# Mutating a nanobody against a Streptomyces FHA domain-containing protein

The target is an FHA domain-containing protein from Streptomyces, possibly a single domain of it: MPERAVGVETPYAGRASFHRCVYGPYLIAMNTTDDRRYTLTTKGFGASTNLVNGARVGANARLRVEPGTIVVLRGR

The starting binder is a nanobody, numbered sequentially along its chain: QLQLVESGGGLVQAGGSLRLSCTASGSTLFMGWFRQGPGKEREFVAYILVEVGFTYYADSVKGRFTISRDNAKNTLYLQMNSLKSEDTAVYYCAAVRRLGSTSFVWGKGTRVTVSS

Modelled complex:
């Protein structure tokens, strides 16, 4: 099956253990490490809602992504 | 209290196929497969955003692995074709609850060994 969307795998802070992908109105960030925190910035994505916890997120926010956690944002 | 039960691992010749299964005990927002090879960090393999149906694959498995989900059974699958020795790893099912914690819930893992 072909890939449904083209995501951008941009290592944050040079670590391969942090995945960031934009698909339509969704932004997905995963931290699969046991011990490292990463920062997710939402610049260029716009205001959104965190689908995991319901929190509103600003257009130029900086979010901590704790080890072993995921952020899934939906725009608009 | 979300629980994940994995199955399908085993020993397979290079070029062969395996299908992994993972059944979740409750509603999930996200399900995925991760793996950890000998002496390596855990890496993502493929995932699905459950309600959206969006799937994404690591470059190393594109075209060879297919992730899918049976929504009625809360079961995630990974069809692994054209297996290579570098695919040898413990494969973990991971999920995030639909509501609540942002933390991954992890299965116990299922071992896949690809012999040449």
């Amino acid at each position: 099956m072909p890939e449904r969307a083209v995501g951008v795998e941009t290592p944050y802070a040079g670590r391969a253990s942090f995945h960031r992908c934009v698909y339509g109105p969704y932004l997905i960030a995963m931290n699969t490490t046991d011990d490292r925190r990463y920062t997710l910035t939402t610049k260029g994505f716009g205001a959104s809602t965190n689908l995991v916890n319901g929190a509103r997120v600003g257009a130029n926010a900086r979010l901590r992504v704790e080890p072993g956690t995921i952020v899934v944002l939906r725009g608009r | 209290q979300l629980q994940l039960v994995e199955s399908g691992g085993g020993l397979v010749q290079a070029g062969g196929s395996l299908r992994l299964s993972c059944t979740a005990s409750g509603s999930t927002l996200f399900m995925g497969w991760f793996r950890q090879g000998p002496g390596k960090e855990r890496e993502f393999v493929a995932y699905i955003l459950v309600e959206v149906g969006f799937t994404y694959y690591a470059d190393s498995v594109k075209g060879r692995f297919t992730i899918s989900r049976d929504n009625a059974k809360n079961t995630l699958y990974l069809q692994m074709n054209s297996l290579k020795s570098e695919d040898t790893a413990v494969y973990y099912c991971a999920a995030v609850r639909r509501l609540g914690s942002t933390s991954f819930v992890w299965g116990k893992g299922t071992r896949v060994t690809v012999s040449s």

Every structure and outcome here is a computer prediction, and nothing is measured in a laboratory.

## The binder loops around positions 54 and 102

Against the starting sequence, our first parent, the design with Val50Phe and Phe54Gly likely loses on predicted binding. Binder Val50 has no lasting contact, but Phe54 lies against target Ala5, Cys21, Tyr23 and Ile28. Glycine removes that side chain and may loosen the loop. The design cannot be placed reliably on the target, however, and either mutation could be responsible.

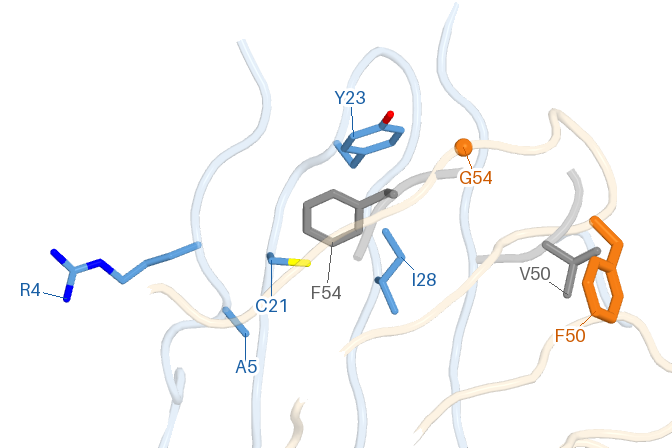
Phe54Gly and Val50Phe, with old side chains in gray, new ones in orange, and target Ala5, Cys21, Tyr23 and Ile28 in blue. Only one of the repeated predictions is pictured each time, with dashes for its possible hydrogen bonds; the description keeps to bonds found in a majority of the models.

Following Gly53Ser, Phe54Ile and Thr102Pro, the complex is predicted to be more stable. Binder position 53 makes no persistent contact either way, while Ile54 keeps target Tyr23 and trades its other partners for Tyr26. Like the threonine, binder Pro102 meets target Val52 and Thr69 and forms a backbone hydrogen bond with Ile70. Proline may stiffen this segment in a useful shape, though its effect is not isolated. All three mutations enter the parent sequence.

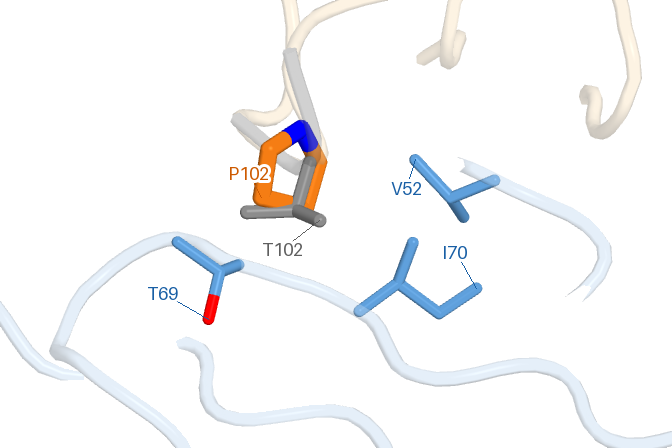
Thr102Pro with target Val52, Thr69 and Ile70.

## Around target Met30 and Ile70

With Ser53Gly, Arg98Pro and Phe104Leu, the nanobody is expected to end up binding far worse. Its placement becomes uncertain, so we reason from the parent. There, binder Ser53 has no regular partner and Arg98 only grazes target Leu51 and Val52, whereas binder Phe104 covers target Met30, Gly68, Thr69 and Ile70. Losing that ring is the leading suspect.

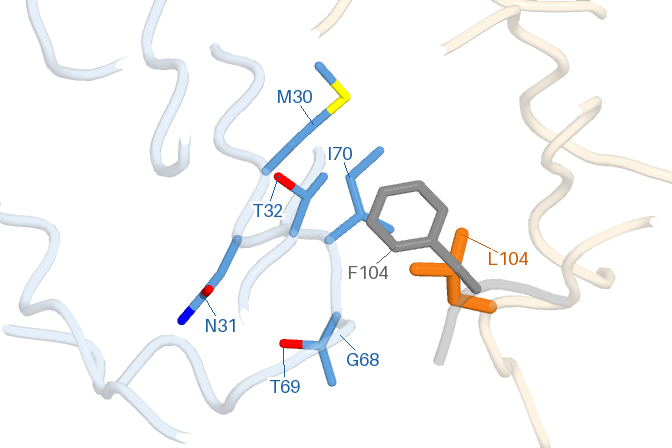
Phe104Leu, laid onto the parent's pose, with target Met30, Thr32, Gly68, Thr69 and Ile70.

According to the structural model, Phe30Tyr with Gly100Tyr greatly decreases binding. Binder position 30 still meets target Met30 and Ile70, and position 100 still brushes target Val52. Elsewhere, binder Tyr47 loses its hydrogen bond and packing with target His19. A hydroxyl at position 30 may suit its nonpolar neighbours poorly, or the loop may need glycine's flexibility.

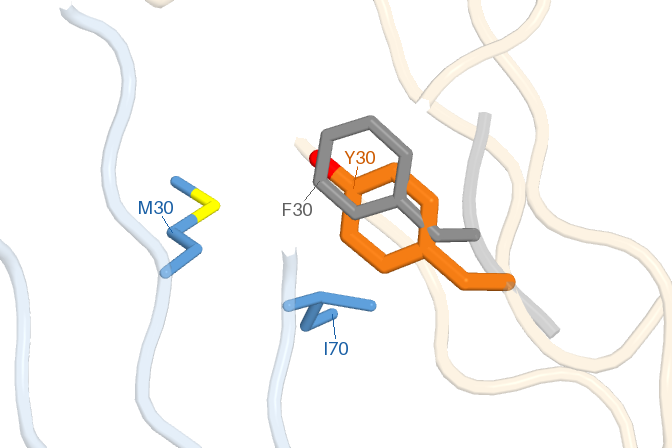
Phe30Tyr with target Met30 and Ile70.

Against the parent sequence, the combination of Phe30Tyr, Pro102Leu and Ser103Asn likely loses heavily on predicted binding. It replaces the proline that pairs with target Ile70 and a serine that skims target Gly68 and Thr69. No dependable complex emerges to show the new contacts. Phe30Tyr recurs, which raises suspicion without proving its role.

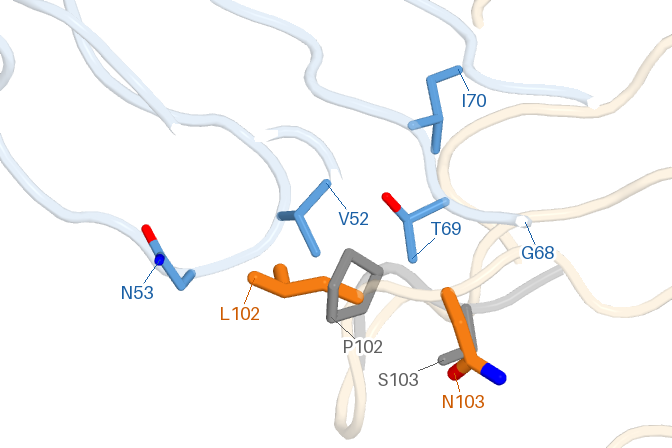
Pro102Leu and Ser103Asn with target Val52, Gly68, Thr69 and Ile70.

## Beside target Cys21

Following Tyr56Gln alone, the modelled complex is more stable. Binder Tyr56 rests against target His19 and Cys21, while glutamine contacts target Arg4 and Cys21. A slimmer, flexible polar side chain may fit this partly polar spot better. The gain comes even though binder Leu29 lets go of target Leu51 and Val52. Gln56 joins the parent sequence.

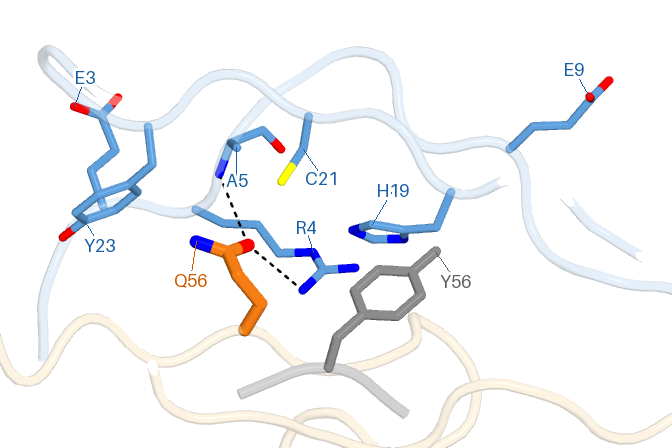
Tyr56Gln with target Arg4, His19 and Cys21.

## The target's nonpolar strands and Val52 loop

As for Phe104Leu alone, the nanobody ends up with far worse predicted binding. Leucine keeps the backbone hydrogen bond to target Gly68 and contact with Gly68 and Ile70, but no longer reaches Met30, Thr32 or Thr69. The binder shifts, its Tyr47 loses the hydrogen bond to target His19, and its Trp106 leaves target Thr32. Being hydrophobic seems insufficient here, and the ring's breadth probably matters.

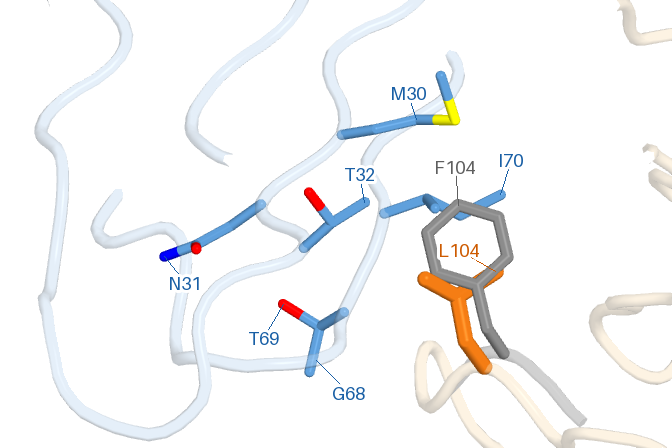
Phe104Leu with target Met30, Thr32, Gly68, Thr69 and Ile70.

In the structural model, Leu49Phe with Gly100Asp sharply decreases binding. Binder Leu49 sits against target Ile28 and Val72; phenylalanine keeps Val72 but exchanges Ile28 for Tyr26 and Leu51. Binder Asp100 retains the backbone hydrogen bond that glycine makes with target Val52 in this parent. The ring may be too bulky, or the charge unwelcome beside a nonpolar loop.

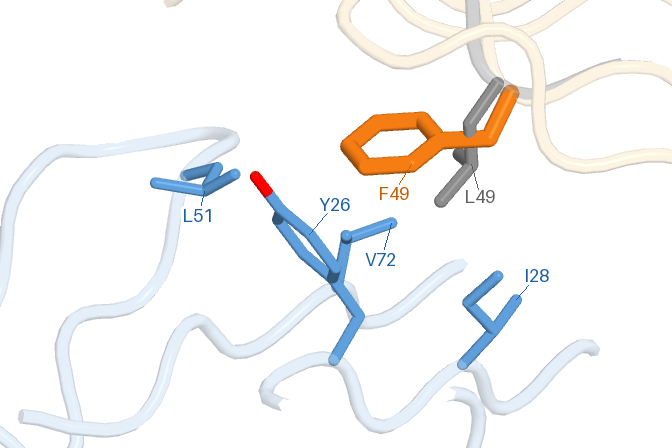
Leu49Phe with target Tyr26, Ile28, Leu51 and Val72.

Against the parent sequence, Leu99Gly likely ties on predicted binding. Either residue only grazes target Val52, suggesting that this side chain contributes little. Binder Leu29 regains target Leu51 and Val52 without evident benefit, and the parent keeps Leu99.

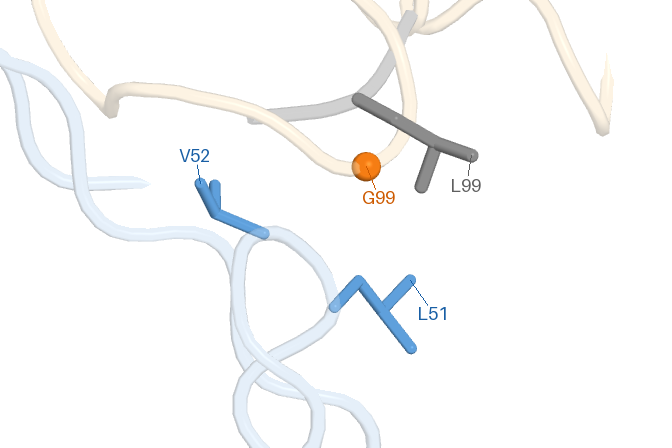
Leu99Gly with target Leu51 and Val52.

## Target His19 and the Gly68 to Ile70 strand

Following Gln56Tyr, Ser103Asp and Phe104Leu, the computed complex is much less stable. Binder Tyr56 adds contact with target Pro2 and a hydrogen bond to the backbone of target Ala5, while binder Asp103 stays peripheral. Leu104 holds only target Gly68, and binder Phe44 and Tyr47 both part from target His19. New contacts at the rim apparently cannot repay these losses.

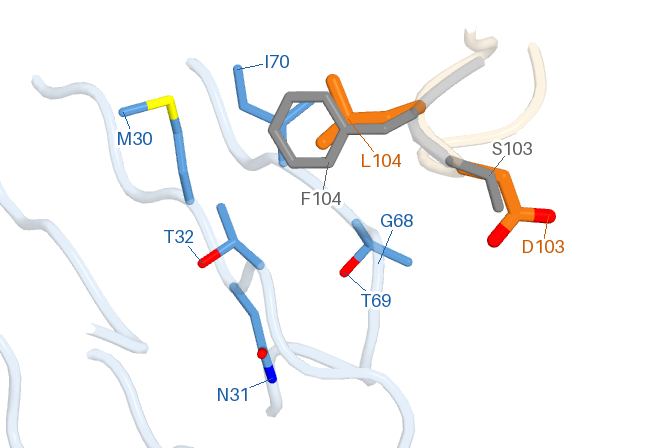
Phe104Leu and Ser103Asp with target Met30, Thr32, Gly68, Thr69 and Ile70.

With Thr55Ile, Gln56Tyr and Phe104Leu, the nanobody is predicted to end up binding far worse. Binder position 55 has no lasting partner before or after, and Tyr56 again bonds to the backbone of target Ala5. Binder Leu104 misses target Met30, Thr32 and Thr69, as it does when introduced alone, which could suffice to explain the drop.

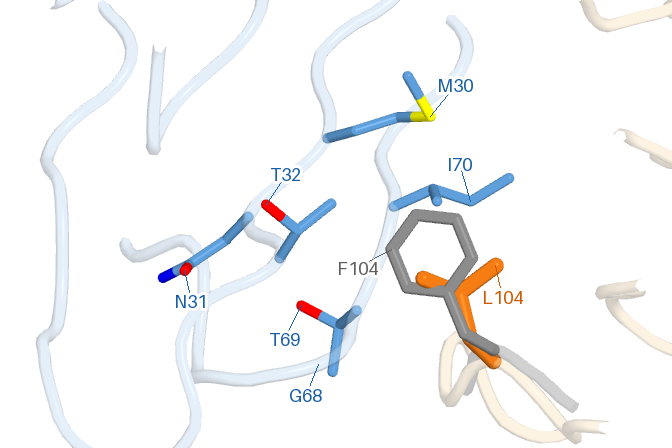
Phe104Leu with target Met30 to Thr32 and Gly68 to Ile70.

According to the model, combining Ile54Leu, Ser101Leu and Pro102Val greatly decreases binding. Binder positions 54 and 102 keep their partners, and position 101 loses only a faint touch on target Val52, so the local contacts explain little. Binder Tyr47 does separate from target His19, perhaps because altered loops seat the nanobody differently.

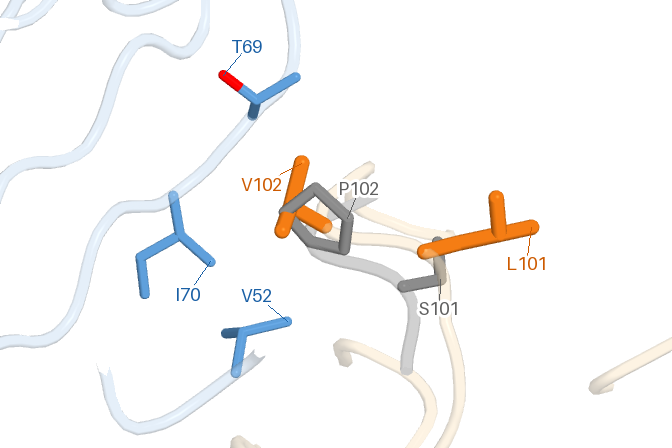
Pro102Val and Ser101Leu with target Val52, Thr69 and Ile70.

Against the parent sequence, Gln56Tyr with Ser103Glu likely loses on predicted binding by a wide margin. Binder Tyr56 meets target His19 instead of Arg4 and Cys21, and binder Glu103 settles against target Thr69. The hydrogen bond from binder Tyr47 to target His19 disappears. Tyrosine may crowd the histidine, but the glutamate could also contribute.

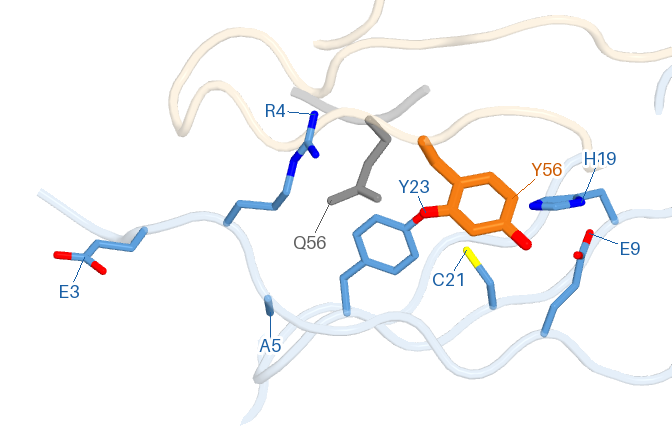
Gln56Tyr with target Arg4, His19 and Cys21.

Following Arg97Asp and Ser103Arg, the complex is predicted to be more stable. Binder position 97 has no persistent target contact either way, and Arg103, like serine, only skims target Gly68 and Thr69. Binder Leu29 gains target Val52, while binder Phe104 loses target Thr32. These contacts do not explain the gain, though redistributed charge might favor the loop's bound shape. Both mutations enter the parent sequence.

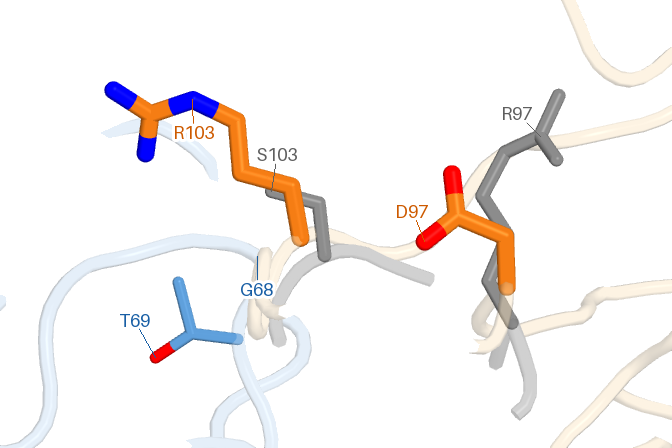
Ser103Arg and Arg97Asp with target Gly68 and Thr69.

## Opposite target Ile70 and Ile28

As for Val96Met with Arg103Thr, the nanobody ends up with much weaker predicted binding. Binder Val96 sits against target Ile70, where the longer methionine may not fit, and threonine removes the newly added charge at position 103. The design has no reliable bound arrangement, and the two effects cannot be separated.

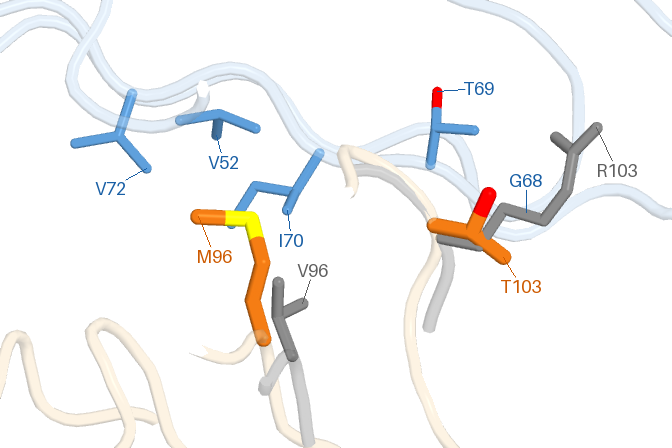
Val96Met and Arg103Thr with target Val52, Gly68, Thr69, Ile70 and Val72.

According to the structural model, Tyr47His with Ser101Glu strongly decreases binding. Binder Tyr47 hydrogen-bonds to target His19 and lies across His19, Ile28 and Met30, of which histidine keeps only Ile28. Binder Glu101 loses serine's light contact with target Val52, and binder Leu49 moves from target Ile28 to Tyr26. Losing the tyrosine is the more obvious explanation, although it is not tested alone.

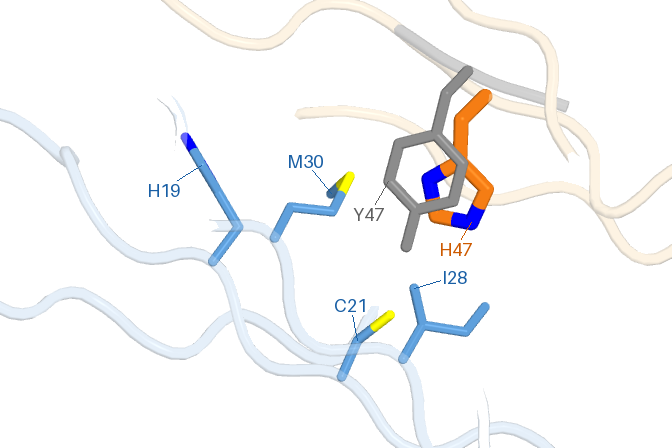
Tyr47His with target His19, Cys21, Ile28 and Met30.

## The whole interface

The best design carries Gly53Ser, Phe54Ile, Tyr56Gln, Arg97Asp, Thr102Pro and Ser103Arg. Its interface is modelled with confidence, and it is predicted to bind far better than the starting nanobody.

Its sequence is: QLQLVESGGGLVQAGGSLRLSCTASGSTLFMGWFRQGPGKEREFVAYILVEVSITQYADSVKGRFTISRDNAKNTLYLQMNSLKSEDTAVYYCAAVDRLGSPRFVWGKGTRVTVSS

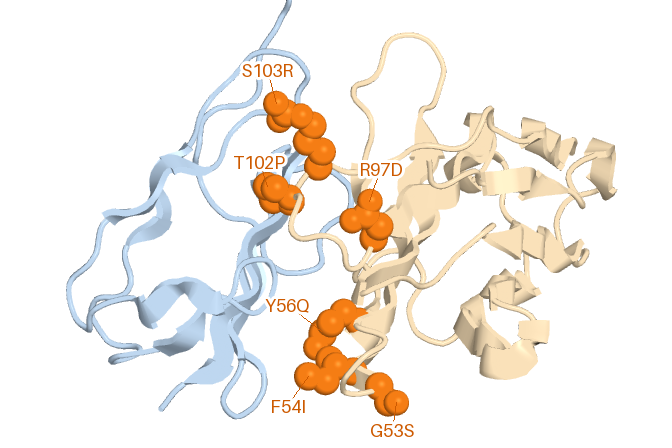
The whole final complex, with the target in pale blue, the binder in pale orange and side chains that differ from the start as orange spheres.

The predictions favor a binder that covers the target's nonpolar Ile28, Met30, Ile70 and Val72 with aromatic and compact aliphatic side chains. Binder Phe30, Phe34, Phe44, Tyr47 and Phe104 surround target Met30, and the evidence for needing a ring is strongest at position 104. Binder Leu49 and Val96 complete this surface, while binder Val52 and Ile54 meet target Tyr26.

Hydrogen bonds appear to align the partners. The backbones of binder Pro102 and Phe104 pair with target Ile70 and Gly68, and binder Tyr47 bonds to target His19. Every design seen to lose that last bond fares much worse. At the binder's margins, the predictions prefer glutamine to tyrosine at position 56, favor Asp97 and Arg103 together, and tolerate glycine at position 99.

They argue most clearly against leucine at binder position 104. More tentatively, because these mutations come only in combinations, they discourage a hydroxyl at 30, histidine at 47, larger side chains at 49 or 96, glycine at 54, replacing Pro102, and acidic residues at 100, 101 or 103.